The target is a bacterial Smr domain-containing protein.

Target sequence: MVKIKRETYTLEMQDVKTETRLDLHEKRVHEVEELLSKFIDRAIINDLERLVVIHGKGSGRVQREVWRYLESNPAVSSYEFAGTREGSYGATVVILK

Starting nanobody, numbered sequentially along the chain: DVQLVESGGGSVQAGGSLRLSCAASGKTFLGLLVGWFRQAPGKEREGVAAGNFLIDKLYYADSVKGRFTVSLDNAENTVYLQMNSLKPEDTALYYCAAARPGLGDPLSPERYDYWGQGTQVTVSS

Co-folded model of the target and the binder:
């Protein structure tokens, strides 16, 4: 089942809502690492397993930076292009450990 | 599902070259971790080369560095293994494999979900 961007979860230690989708398609390459690392860190705190990162298709620069970051992050078990209902080649599904 | 078909195997004299091809259907190689493995009789399957071509990250076993090159033709959805300066020790059944990129050694067979049938490479003295 595709997780909807607006779905939220509360942390045990604090009452904080958490997104399972991150939209980076309007961002610049240099913004990717900070935004994606914070998103994944929050997802880990909330014990989430499956995330969707929207990066767009365009020139592919944001997409490649997203994949480079995911490849280097030890919390990431695997990643792949999303299916047609989740943005296809404009988005990436991330599976955490 | 991904289906993989290797081709280009054969017999060659030591010092010669061969190029193996791996064609895929079902998914594009650009979005996969792609690996080449080999298995000689009585030995375990071992990783030879691998690539995550979207981020230009390539991996080679020490025994083949400088001699083998992996590349992608994205238009044909085909990965190649160019094998130069071949040695009798390179004789083996060669396999193409694919997986989702992520955690794990790219040259470990356990890392891979999809496998081809193999193509024989024989290098004579």
């Amino acid at each position: 089942m595709v997780k909807i961007k607006r779905e939220t979860y509360t942390l045990e230690m604090q009452d904080v809502k958490t997104e399972t989708r991150l939209d980076l398609h309007e961002k610049r390459v240099h913004e990717v690492e900070e935004l994606l690392s914070k998103f994944i860190d929050r997802a880990i705190i909330n014990d989430l397993e499956r995330l969707v990162v929207i990066h767009g298709k365009g020139s592919g620069r944001v997409q490649r930076e997203v994949w480079r970051y995911l490849e280097s992050n030890p919390a990431v078990s695997s990643y792949e292009f999303a299916g047609t209902r989740e943005g296809s080649y404009g988005a990436t599904v991330v599976i955490l450990k | 599902d991904v289906q993989l078909v290797e081709s280009g195997g054969g017999s060659v004299q030591a010092g010669g070259s061969l190029r193996l091809s791996c064609a895929a259907s079902g998914k594009t190689f650009l979005g996969l971790l792609v690996g080449w493995f080999r298995q000689a009789p009585g030995k375990e399957r071992e990783g030879v080369a691998a690539g995550n071509f979207l981020i230009d990250k390539l991996y080679y076993a020490d025994s083949v560095k400088g001699r083998f090159t992996v590349s992608l033709d994205n238009a044909e959805n085909t990965v190649y293994l160019q094998m130069n300066s071949l040695k009798p020790e390179d004789t083996a059944l060669y396999y193409c494999a694919a997986a989702r990129p992520g955690l794990g050694d790219p040259l470990s067979p356990e890392r891979y979900d999809y496998w081809g049938q193999g193509t024989q490479v024989t290098v004579s003295s």

All structures and binding outcomes here come from computation, not experiment.

## Mutant 1

Q: The binder's I55 (CDR2) rests on the target's W67, R68 and E71. In CDR3, R100 forms a salt bridge with target E80, and P101 touches target W67 and hydrogen-bonds to Y79, backbone to backbone. What do I55T, R100H and P101W do?

A: Predicted affinity is far lower, so the parent sequence, meaning the best design so far, stays. No reliable complex emerges. Lost nonpolar contact, lost charge or added bulk could each be responsible.

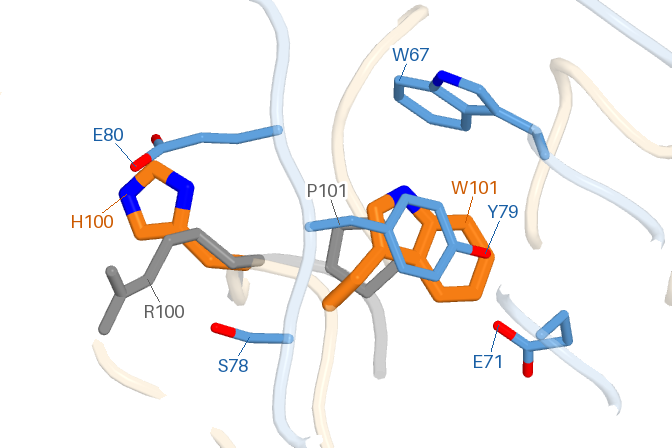
P101W and R100H overlaid on the parent's pose near target W67, Y79 and E80, with old side chains gray, new ones orange and target residues blue. In every panel, a dashed line is a polar contact in that particular model; some don't hold up in repeat predictions, and the text doesn't count them.

## Mutant 2

Q: Binder L54 (CDR2) lies against target Q63, R64, W67 and F81. Binder L103 (CDR3) touches target S77 and K97, with a backbone hydrogen bond to S77. What follows from L54A and L103F?

A: The pair is predicted to boost binding and enters the parent sequence. A54 keeps only W67, while F103 lies on the target's S72, N73 and P74 and bonds to the V76 backbone. Binder N52 gains a hydrogen bond to target E71, and P101 leaves W67. The ring may suit this proline-containing loop, though neither mutation is tested alone.

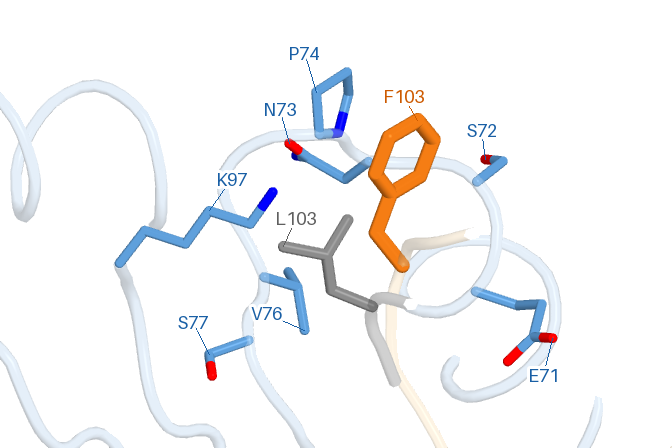
L103F near target S72, N73, P74, V76 and S77.

## Mutant 3

Q: Binder P101 pairs with target Y79, G102 skims target E71 and V76 through Y79, and F103 covers the P74 loop. How do P101D, G102R and F103Q fare?

A: They are predicted to diminish binding sharply, and the docking is uncertain. Polar side chains may be costly to bury along this closely fitted stretch.

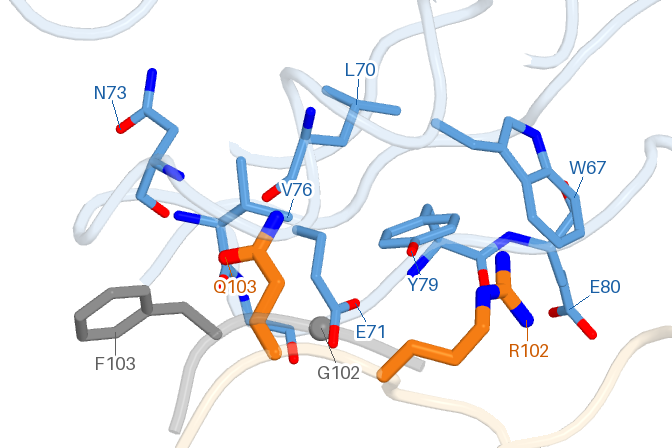
F103Q and G102R overlaid on the parent's pose near target E71, V76 and Y79.

## Mutant 4

Q: Binder G31 (CDR1) grazes target W67, Y59 (CDR2) hydrogen-bonds to target E71, and F103 spans target S72 to P74. What about G31Y, Y59F and F103V?

A: Predicted affinity is lower. Y31 reaches W67 and F81, but F59 only brushes E71, and V103 retains just P74 and the V76 backbone bond. Reduced coverage of the loop may outweigh the new aromatic contacts.

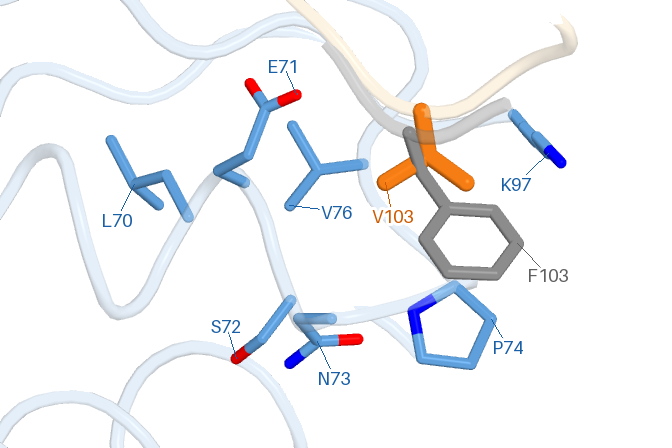
F103V beside target S72, N73, P74 and V76.

## Mutant 5

Q: Binder G102 sits lightly against target E71 and the stretch from V76 to Y79. What does adding a methyl group, G102A, do?

A: This alone is predicted to diminish binding greatly. Binder F103 loses its V76 bond, and N52 and I55 lose E71. New contacts, binder K57's salt bridge to E71 and P101's packing on W67, do not compensate. Glycine probably allows a close approach or backbone shape that other residues cannot.

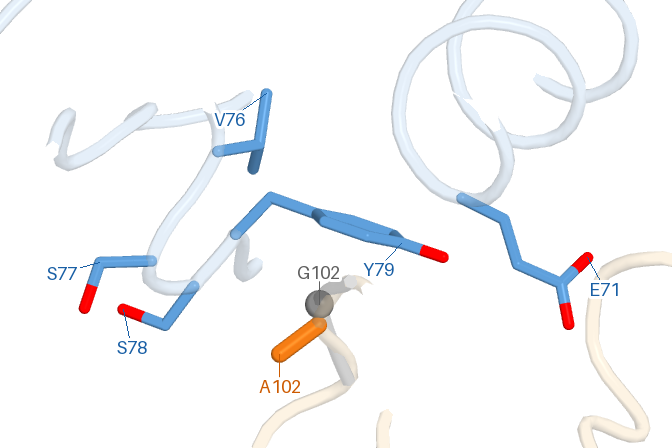
G102A beside target E71, S77, S78 and Y79.

## Mutant 6

Q: Binder Y59 hydrogen-bonds to target E71. What happens when Y59F alone removes its hydroxyl?

A: Predicted affinity is essentially unchanged, and the parent sequence keeps Y59. F59 has no lasting target contact, so the bond seems dispensable, perhaps because water serves the glutamate equally well. This points to the other mutations for mutant 4's loss.

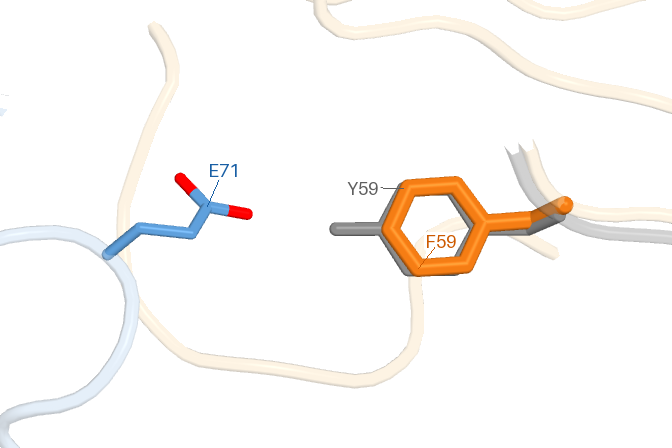
Y59F near target E71.

## Mutant 7

Q: Binder I55 leans on the target helix at W67, R68 and E71, and F103 on the following loop. What comes of I55P and F103W?

A: Predicted affinity falls steeply, with no dependable placement of the binder. Proline may distort CDR2, or tryptophan may be too large for the loop site.

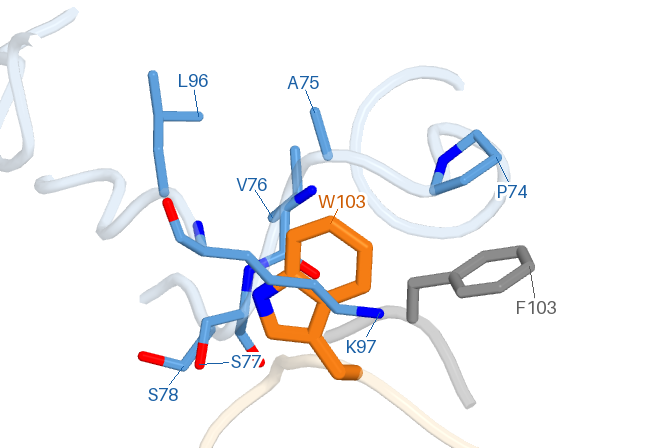
F103W overlaid on the parent's pose near target P74, V76, S77 and K97.

## Mutant 8

Q: Binder R100 touches target S78 and pairs with E80, P101 holds target Y79, and F103 meets the P74 loop. What is the effect of R100P, P101G and F103K?

A: The mutant is predicted to diminish binding severely, and its pose is unresolved. It removes an arginine, a backbone restraint and an aromatic ring together, so the cause cannot be isolated.

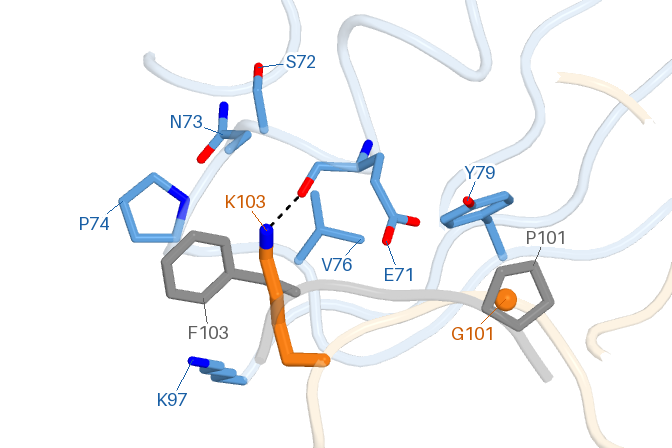
F103K and P101G near target P74, V76 and Y79.

## Mutant 9

Q: Binder P101 and F103 each pack against the target and bond to its backbone, at Y79 and V76 respectively. How do P101A and F103R compare?

A: Predicted affinity is much lower. A101 preserves the Y79 contacts, but R103 leaves the P74 loop and bonds to the backbones of E71 and S77. Binder N52 and Y59 lose their E71 bonds, while T28 meets target Y89. These shifts suggest that arginine replaces the ring poorly, though alanine may also loosen CDR3.

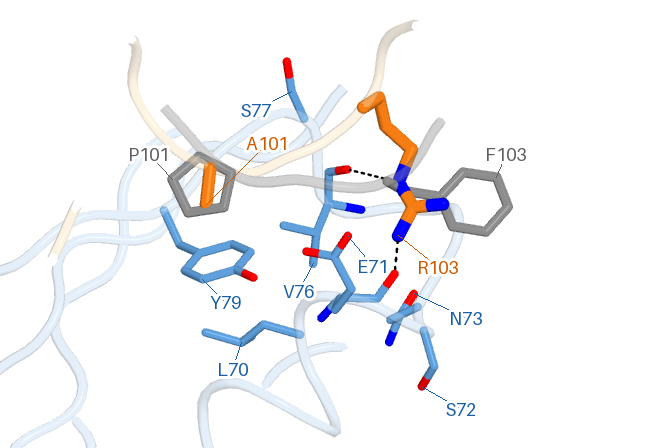
F103R and P101A near target E71, S77 and Y79.

## Mutant 10

Q: Binder G31 just reaches target W67, and G102 passes close to target V76 through Y79. What do G31E and G102M do?

A: Together they are predicted to diminish binding heavily, leaving no credible complex. Since even alanine is costly at 102, methionine is the likelier cause.

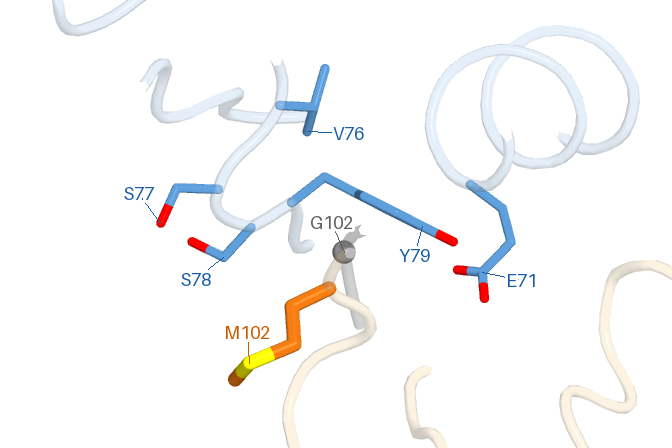
G102M near target E71, V76 and Y79.

## Mutant 11

Q: Binder A54 touches only target W67. What does A54N change?

A: Predicted affinity is higher, and N54 joins the parent sequence. It keeps W67 and adds a hydrogen bond to target Q63. A small amide seems well matched to a site with a glutamine beside an aromatic ring.

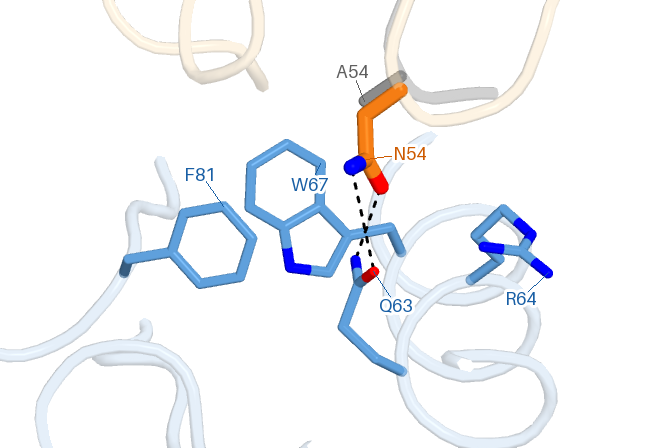
A54N beside target Q63, R64, W67 and F81.

## Mutant 12

Q: Binder G31 brushes target W67 and F81, Y59 bonds to target E71, and G102 skirts the target strand at S77 to Y79. What follows from G31Y, Y59L and G102D?

A: A large drop in affinity is predicted, and the binder finds no settled position. Aspartate at 102 plausibly crowds the strand and repels E71, although the other mutations may contribute.

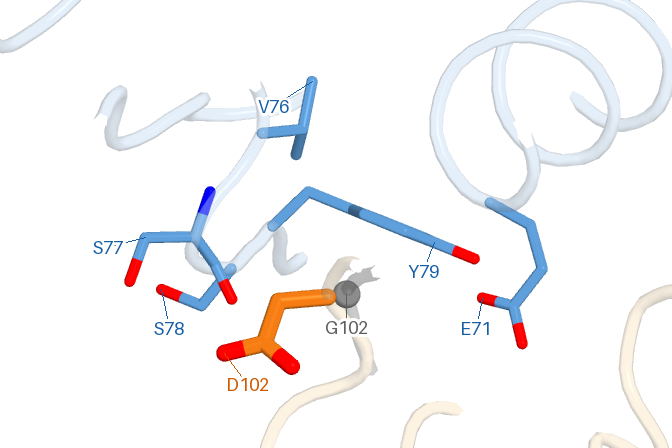
G102D overlaid on the parent's pose near target E71, S77 and Y79.

## Mutant 13

Q: Binder L33 (CDR1) makes no regular target contact, N54 engages target Q63 and W67, and F103 covers the P74 loop. How do L33I, N54F and F103R fare?

A: They are predicted to diminish binding. I33 stays clear of the target. F54 spreads over Q63, R64, W67 and F81 without the hydrogen bond, and R103 shifts to S77. Binder N52 loses its E71 bond, and I55 loses R64. The resemblance to mutant 9 casts suspicion on F103R.

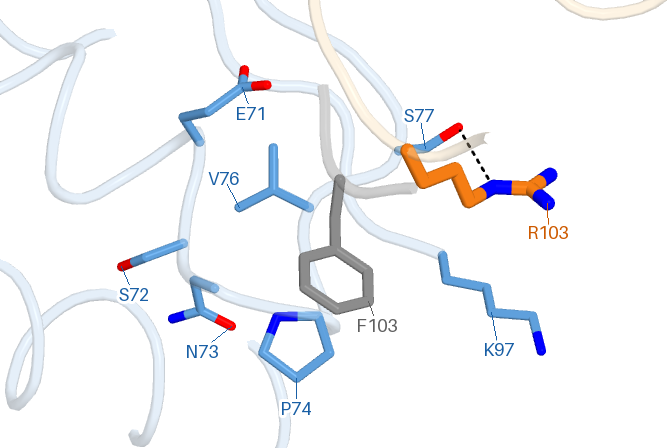
F103R near target P74, V76 and S77.

## Mutant 14

Q: Binder R100 lies against target E80 and forms a salt bridge with it. What does R100G do?

A: Predicted affinity is far lower, and no trustworthy pose remains. The arginine could matter through its charge, its packing or its effect on the shape of CDR3, and glycine gives up all of these.

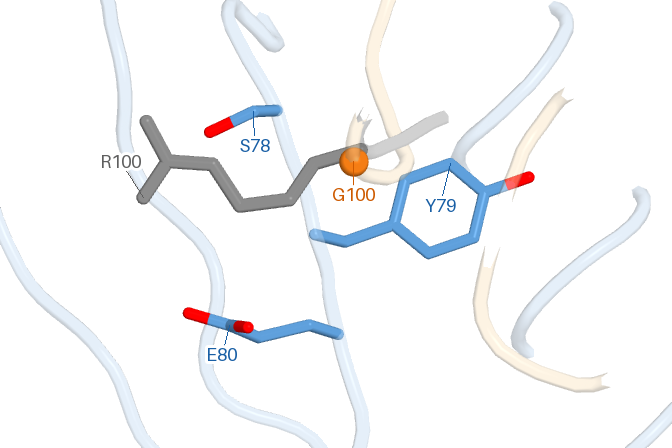
R100G overlaid on the parent's pose near target S78, Y79 and E80.

## Mutant 15

Q: Binder F29 (CDR1) and A99 (CDR3) have no consistent target contact, while Y59 bonds to target E71. What about F29L, Y59W and A99G?

A: The combination is predicted to boost binding and becomes the parent sequence. W59 packs against E71, while L29 and G99 remain off the target. A broad ring may offer more than the dispensable hydroxyl, but the other mutations could act through loop shape.

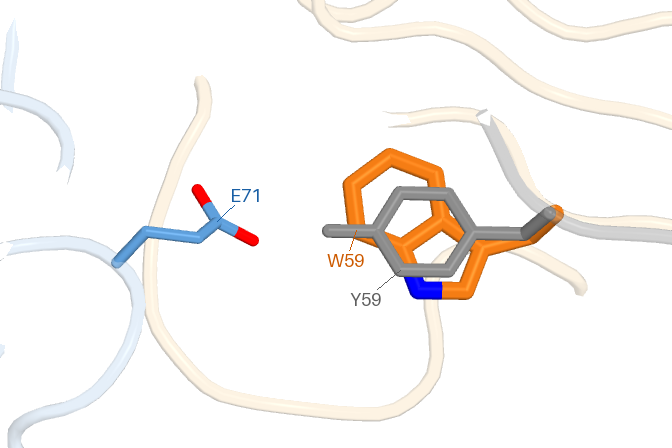
Y59W beside target E71.

## Mutant 16

Q: Binder T28 (CDR1) rests on target Y89, N54 on target Q63 and W67, and G102 lightly on the target strand. What comes of T28V, N54D and G102L?

A: Predicted affinity drops a long way, with no convincing binding mode. Leucine at 102 could explain this by itself, so little is learned about V28 or D54.

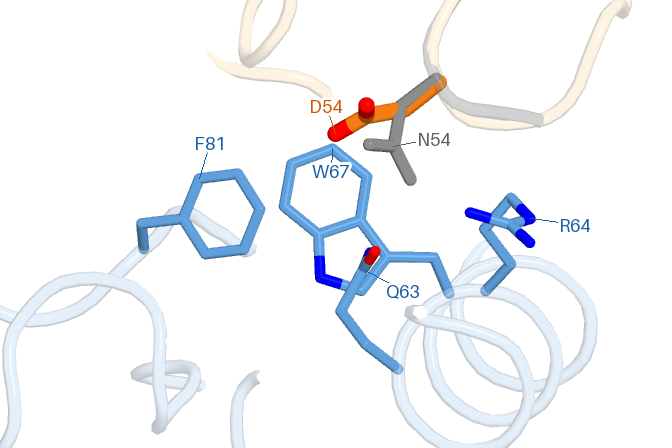
N54D overlaid on the parent's pose near target Q63, R64 and W67.

## Mutant 17

Q: Binder L30 (CDR1) grazes target W67, and P101 packs against target Y79 and bonds to its backbone. What do L30V and P101L do?

A: Predicted affinity holds about level, and neither mutation is kept. V30 still grazes W67. L101 preserves the Y79 contacts and adds W67, while binder R100 stops packing on E80. Proline is apparently not essential when another nonpolar residue maintains the backbone bond.

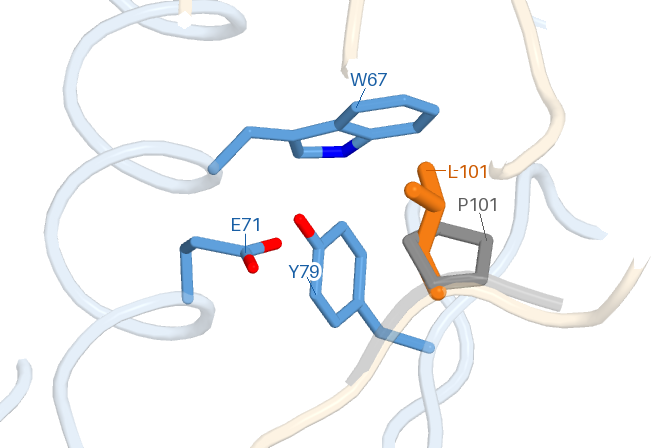
P101L beside target W67, E71 and Y79.

## Mutant 18

Q: Binder N54 bonds to target Q63 and touches W67, and G102 lies close to target E71 and V76 through Y79. What is the effect of N54R and G102E?

A: They are predicted to diminish binding drastically, and the model cannot place the binder reliably. Glutamate probably fits no better than other side chains at 102, and arginine at 54 may be repelled by target R64.

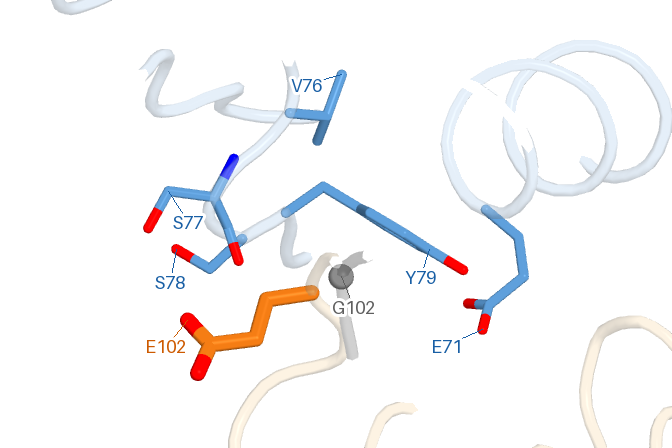
G102E overlaid on the parent's pose near target E71, S77 and Y79.

## What the predictions favor

The best design is mutant 15, which carries F29L, L54N, Y59W, A99G and L103F relative to the start. Its predicted affinity is far higher, and its interface is modelled with confidence.

Final sequence: DVQLVESGGGSVQAGGSLRLSCAASGKTLLGLLVGWFRQAPGKEREGVAAGNFNIDKLWYADSVKGRFTVSLDNAENTVYLQMNSLKPEDTALYYCAAGRPGFGDPLSPERYDYWGQGTQVTVSS

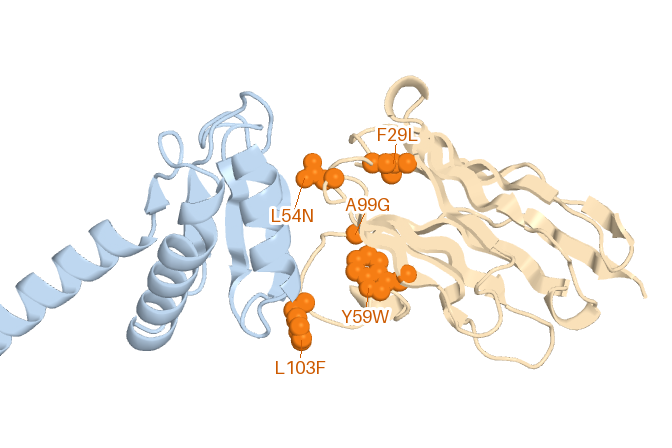
The final complex, with the target pale blue, the binder pale orange and side chains that differ from the start as orange spheres.

The predictions favor a CDR3 that fits closely along the target's strand and adjoining loop, making backbone hydrogen bonds to Y79 and V76. They support arginine at binder position 100 against target E80, although the final model shows packing there rather than a salt bridge. Position 101 suits proline or leucine, 102 needs glycine, and 103 does best with phenylalanine over target S72 to P74.

On the target helix, they favor a small amide at binder position 54 for Q63 and W67. The final design also has I55 across target R64, W67, R68 and E71, an aromatic ring at 59 against E71, and N52 bonding to E71 and Y79. Binder T28 adds contact with target Y89.

Above all, the predictions argue against any side chain at 102 and against stripping away R100. Every mutant that replaces F103 or I55 also has lower predicted affinity, though those changes always come with others.